How can a helix settle onto a surface where positive charges crowd beside small nonpolar patches? Charged and polar groups give up water when they are buried and need partners in return, while nonpolar patches call for a close fit. This site on a TerD family protein from an unclassified Streptomyces poses both problems.

The target sequence is: MAGVMSKGANTPVPQAPVRLRLHWRHGAGVPDARTAALLVTEDGRVAPDGVVGGDRPVPGGAVRHEGRTVTGGRTAETLHVDLPAVPDRVERVVLVALVANGTFGAVPGLDVTVTDAAGDHELARYESRDTTTETAFLAGELYRRQGGWKFRAVGQGYAGGAAELAAAHGLAPGLLPAPRTPAAPPPAPAPARPAAVT

The starting binder, a 78-residue miniprotein, is: NFLEEFRANLREFLRKAVERFLREFRELLRRLRRRGGLSGREAIERIQQFLEDFRAQFNYLFRQFLYKQEDDFEEQNQ

All structures and binding outcomes here are computed predictions, with no measurements behind them.

In the starting model, the binder's second helix makes most of the contacts. Its D53, A56, Q57 and Y60 lie against a target helix around A167 and A168, while its Y67, E70, D71, D72 and E75 face the target strands carrying R145 and R152. From the binder's first helix, R20 and E24 approach the target's loop residue R45. Each design modifies the running best, initially this starting binder.

What happens to binding if we go with F to W at position 54? It is predicted to improve. Neither ring at this second-helix position keeps a steady contact with the target, so the contacts do not explain the gain. W54 is carried forward in the new running best.

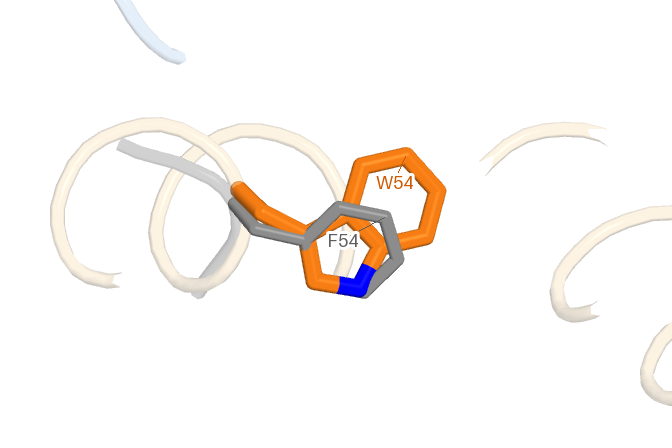
F to W at position 54, with the old side chain gray and the new one orange; target residues, blue in close-ups, are too distant to appear here. In every panel, a dashed line is a polar contact in that particular model; only those that persist from model to model count as bonds in the text.

Where does a design with R to M at position 63 and E to D at position 74 stand relative to the running best? Level with it in predicted binding. The binder's M63 gives up a hydrogen bond to target Q156 and rests against target V154, while the shorter D74 loses its hold on target N10. Binder Y60 also gains contact with target L138. New packing may offset the lost hydrogen bonds, and neither substitution is kept.

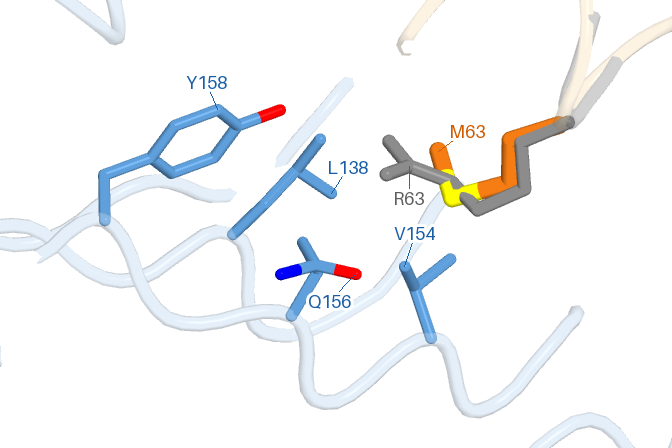
R to M at position 63, beside target L138, V154, Q156 and Y158.

If a design with R to E at position 20 and R to H at position 63 were built, would it beat the running best? Probably not; it is predicted to fall short. In the running best, R20 hydrogen-bonds to the backbone of target D43, despite the like charge of target R45 nearby. E20 only grazes that arginine, and H63 loses the contact with target Q156. Either loss could matter, and both binder arginines stay.

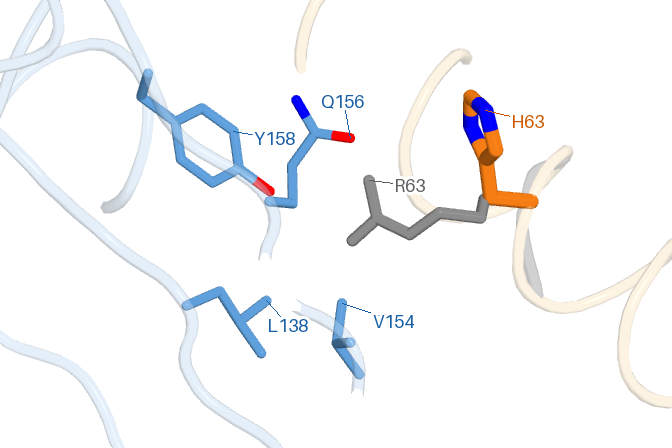
R to H at position 63, with target L138, V154, Q156 and Y158.

Is E to N at position 75 a gain, a loss or neutral for binding? A predicted loss. Asparagine still hydrogen-bonds to target Q146 but has no charge for a salt bridge with target R145. That arginine also trades binder D72 for D71 as a partner, which apparently does not compensate. E75 stays.

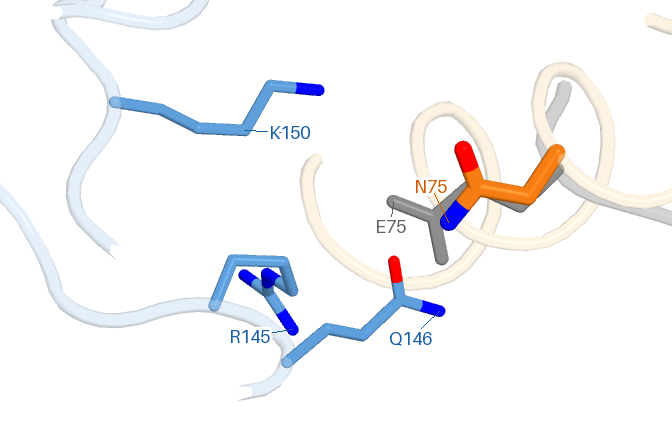
E to N at position 75, near target R145, Q146 and K150.

Does D to W at position 72 favor binding or disfavor it? Neither, the prediction suggests. A salt bridge with target R145 gives way to a glancing contact, but binder K68 also no longer sits near that like charge. The effects may cancel, or this bridge may contribute little. The running best is unchanged.

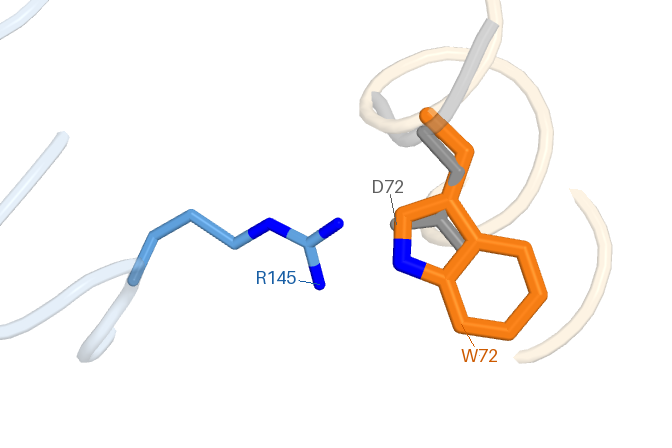
D to W at position 72, next to target R145.

What happens to binding with D to W at position 71? It is predicted to get much weaker. The binder's D71 hydrogen-bonds to target N10 and Y143 and pairs with the charge of target R152. With tryptophan, the binder cannot be placed reliably, plausibly because a bulky, uncharged ring cannot serve this polar cluster. D71 stays.

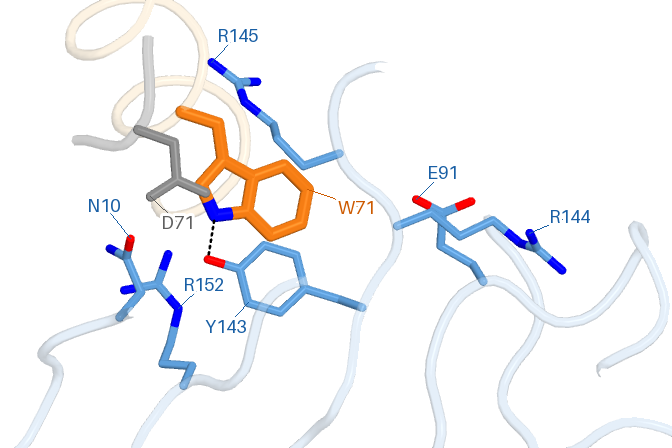
D to W at position 71, among target residues including N10, Y143, R145 and R152.

Where do D to S at position 53 and E to K at position 70 leave the design relative to the running best? About even, as modelled. S53 only brushes target A167, where aspartate packed, and K70 replaces a salt bridge to target R152 with a like-charge encounter. Binder E74 also loses its bond to target N10. New contacts may compensate: binder Q57 and Y67 meet target A168 and G8 respectively, and binder E75 pairs with target K150. Neither substitution is adopted.

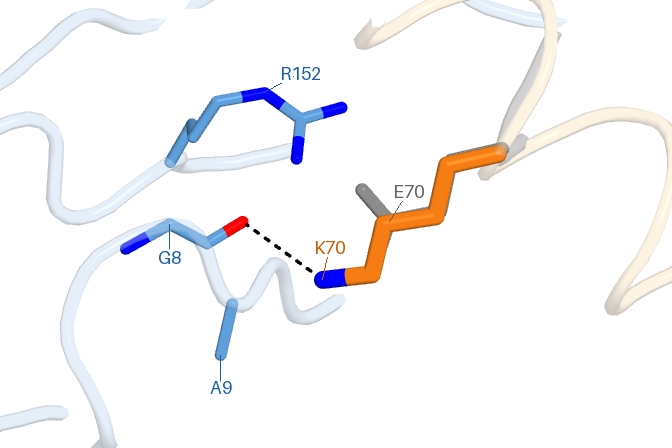
E to K at position 70, beside target G8, A9 and R152.

Would a design with E to Q at position 74 outdo the running best? Probably not; the two are expected to bind about equally. The amide hydrogen-bonds to target N10 just as the acid does, suggesting that this contact needs no charge. The binder keeps E74.

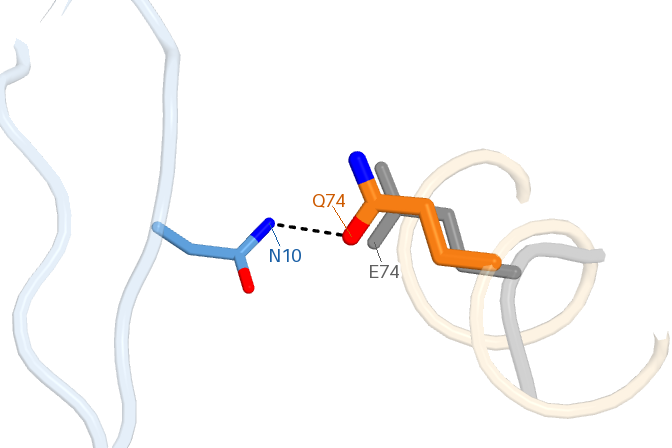
E to Q at position 74, with target N10.

Do R to S at position 55 and Y to P at position 67 count as a gain, a loss or neutral? A large predicted loss. In the running best, R55 forms a salt bridge with target E164 and Y67 lies against target R152; the new design has no dependable bound arrangement. Proline lacks the backbone hydrogen that a helix relies on, making it a likely culprit, though the two effects are not separated. Both substitutions are dropped.

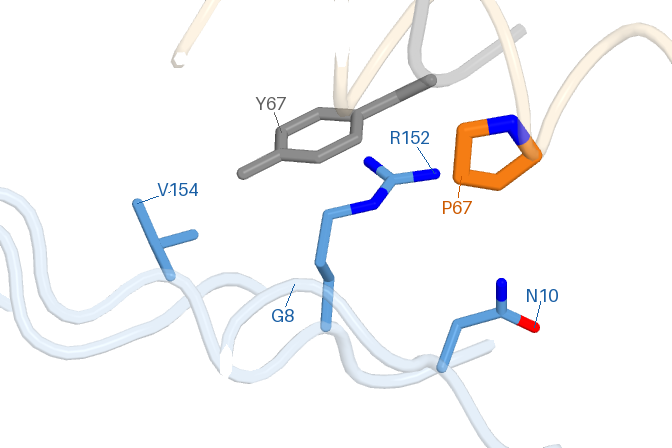
Y to P at position 67, near target G8, N10, R152 and V154.

Does Q to K at position 57 help binding or hinder it? It hinders it, by prediction. Glutamine lightly touches target R45, A167, A168 and G170, whereas lysine brings a positive charge close to that same R45. Repulsion is a reasonable explanation, and Q57 stays.

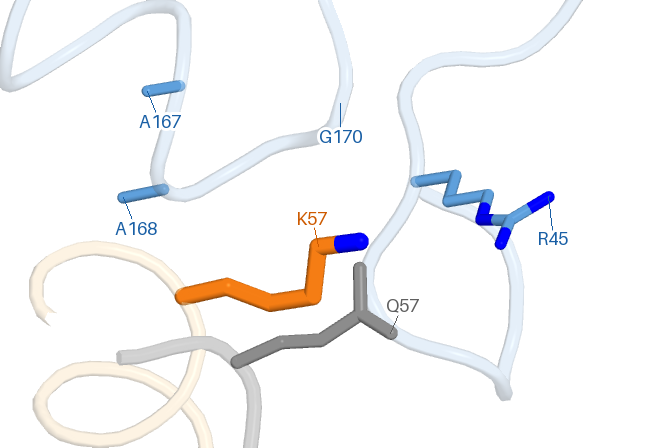
Q to K at position 57, facing target R45, A167, A168 and G170.

What happens if we go with R to N at position 20 and L to M at position 61? Computed binding gets weaker. The short N20 loses arginine's hydrogen bond to the backbone of target D43. On the binder's second helix, L61 skims target D43 and G44, and M61 skims only D43. Binder Q57 and Y60 gain packing against target A168 and L138 respectively, apparently too little to compensate. Neither substitution is kept.

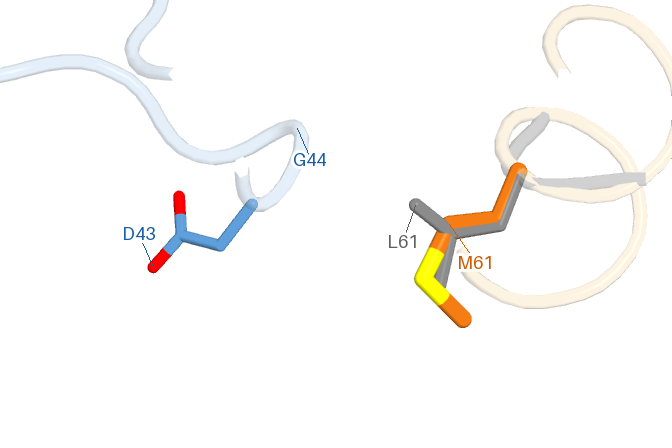
L to M at position 61, beside target D43 and G44.

Where does R to M at position 20, on its own, stand against the running best? Behind it in predicted binding. Methionine removes the like charge near target R45, but it cannot donate a hydrogen bond to the backbone of target D43 and finds no lasting contact. All three replacements of binder R20 lose this bond, suggesting that it is worth more than the repulsion costs. R20 stays.

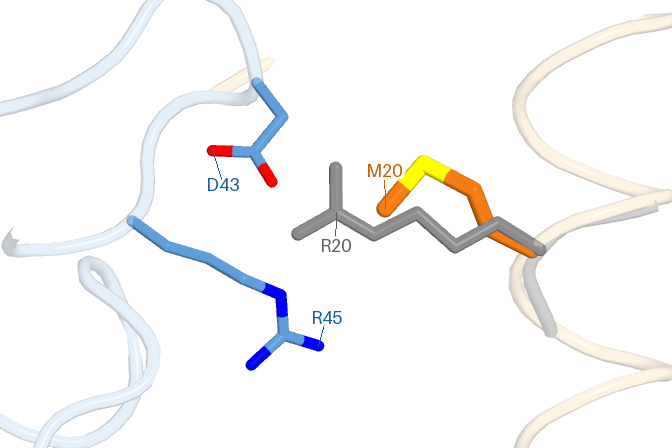
R to M at position 20, with target D43 and R45.

Assuming a design with E to K at position 75 were built, would it beat the running best? Probably not; it is predicted to fall far short. Lysine rests against target Q146 but loses both the hydrogen bond to it and the salt bridge with target R145, which now pairs with binder D71. Reversing the charge costs more than neutralizing it with asparagine, which fits a preference for an acid at this basic patch. E75 is retained.

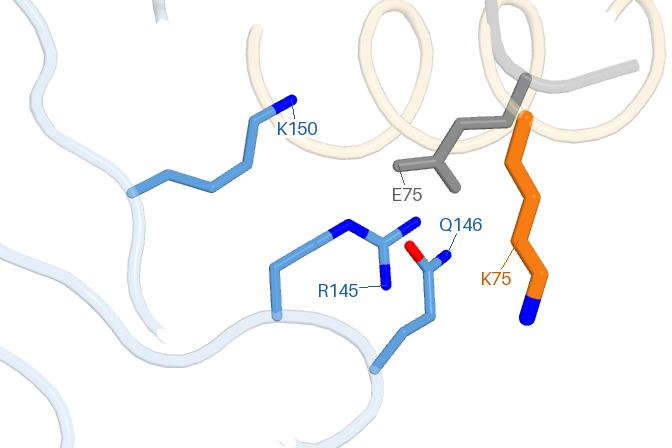
E to K at position 75, beside target R145, Q146 and K150.

Should Y to F at position 67 with D to I at position 72 be called a gain, a loss or neutral? A predicted gain. Lacking tyrosine's hydroxyl, F67 still lies against target R152, adds contact with target V154 and makes a backbone hydrogen bond with that arginine. I72 gives up the salt bridge to target R145 and hardly reaches it, while binder D71 gains one with target K150. Better seating of the ring may be responsible, although neither substitution is tested alone. Both enter the running best.

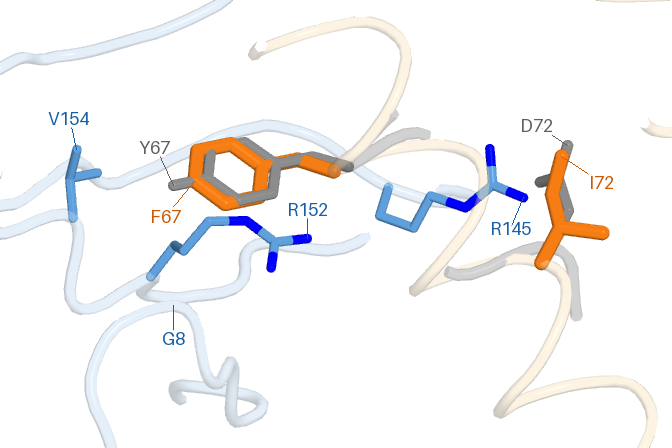
Y to F at position 67 and D to I at position 72, with target G8, R145, R152 and V154.

Do D to L at position 53, A to E at position 56 and F to W at position 67 favor binding or disfavor it? They strongly disfavor it in the prediction. In the running best, D53 and A56 sit against the target helix at A167, and F67 covers target R152 and V154. The new design finds no reliable placement. Larger side chains may crowd these spots, but no single substitution can be blamed, and all are discarded.

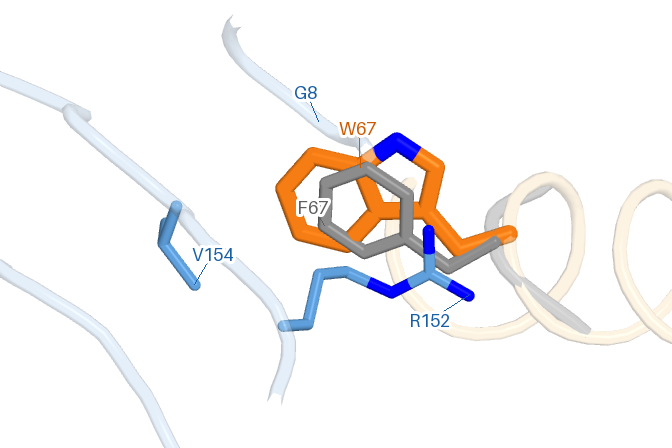
F to W at position 67, near target G8, R152 and V154.

What happens to binding with R to W at position 63, E to R at position 70 and E to R at position 75? It is expected to weaken greatly. The original residues supply a hydrogen bond to target Q156 and salt bridges to target R152 and R145. No trustworthy complex emerges with the replacements, perhaps because two added arginines would face an already positive surface. The running best stands.

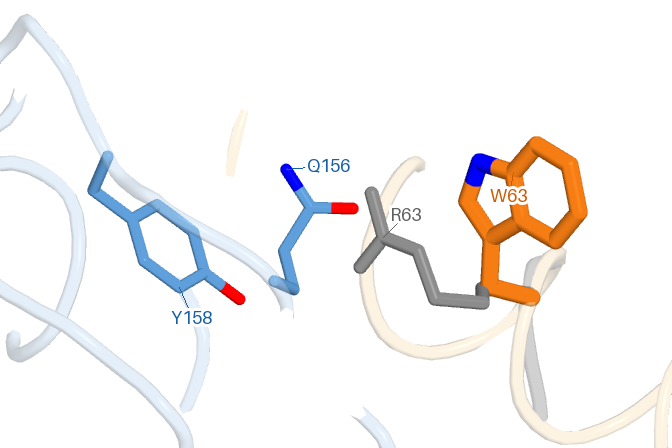
R to W at position 63, laid onto the earlier design's pose, with target Q156 and Y158.

Where does a design with Q to H at position 57, Y to N at position 60 and E to Q at position 70 stand relative to the running best? Ahead of it in predicted binding. Where Q57 simply rests on target A168, H57 hydrogen-bonds to its backbone and lies against target G44 and R45. N60 gives up tyrosine's contact with that glycine, stays against target A168 and H169, and also bonds to the A168 backbone. Q70 exchanges the salt bridge with target R152 for a hydrogen bond to the backbone of target G8.

These backbone bonds may outweigh the links lost elsewhere, from binder Q64 to target R92 and from binder D71 to target K150. The credit belongs to the three substitutions as a set, and all are carried forward.

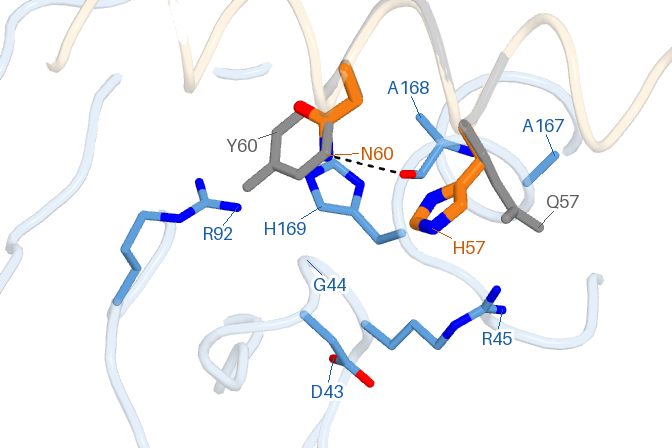
Y to N at position 60 and Q to H at position 57, among target residues including G44, R45, A168 and H169.

Would a design with E to D at position 24, A to N at position 56 and F to L at position 67 beat the running best? Probably not; its predicted binding is far weaker. D24 keeps the salt bridge with target R45, but N56 loses contact with target A168 and L67 with target V154. Binder Q64 switches its hydrogen bond from target E141 to R92, and binder R20 and Q70 lose their bonds to the target backbone. Such scattered changes suggest that the whole binder sits less well. None of the three is kept.

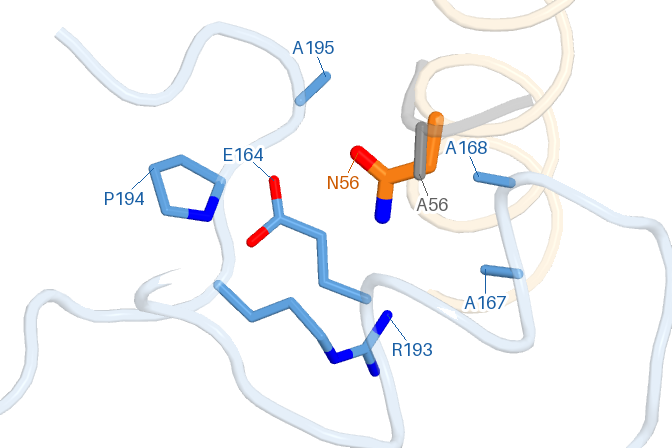
A to N at position 56, with target residues including E164, A167 and A168.

The best design overall is: NFLEEFRANLREFLRKAVERFLREFRELLRRLRRRGGLSGREAIERIQQFLEDWRAHFNNLFRQFLFKQQDIFEEQNQ

It carries W54, H57, N60, F67, Q70 and I72. Its interface is modelled with confidence, and it is predicted to bind far better than the starting binder.

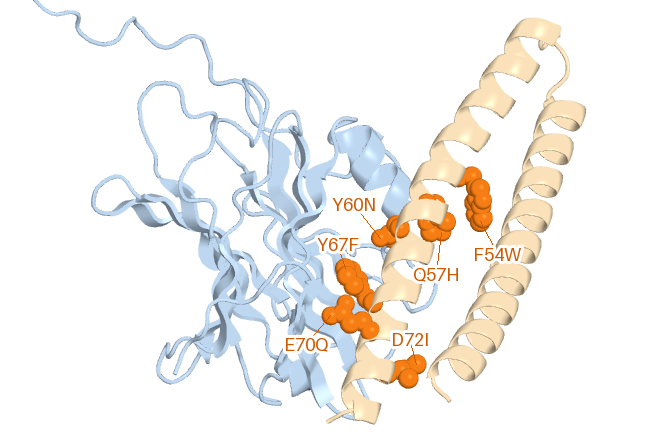
The final complex, with the target pale blue, the binder pale orange and the side chains that differ from the start as orange spheres.

Against this target, the predictions favor acids at particular binder positions: D71 for target N10, Y143 and R152, and E75 for target R145 and Q146. The acids at binder positions 70, 72 and 74 appear dispensable. Hydrogen-bond donors that reach the target backbone also seem valuable, with binder R20 meeting target D43, binder H57 and N60 meeting target A168, and binder Q70 meeting target G8, though the last three are supported only as a group.

The favored design also keeps binder E24 paired with target R45 and binder R63 bonded to target Q156. It packs a small A56 against the target helix and the ring of F67 against target R152 and V154, both preferences inferred from combined substitutions. Binder W54 is favored without any steady target contact. The predictions argue against replacing R20, putting a bulky ring at position 71 or placing lysine at position 57 or 75. Less directly, they also warn against enlarging position 56 or putting proline in the binding helix.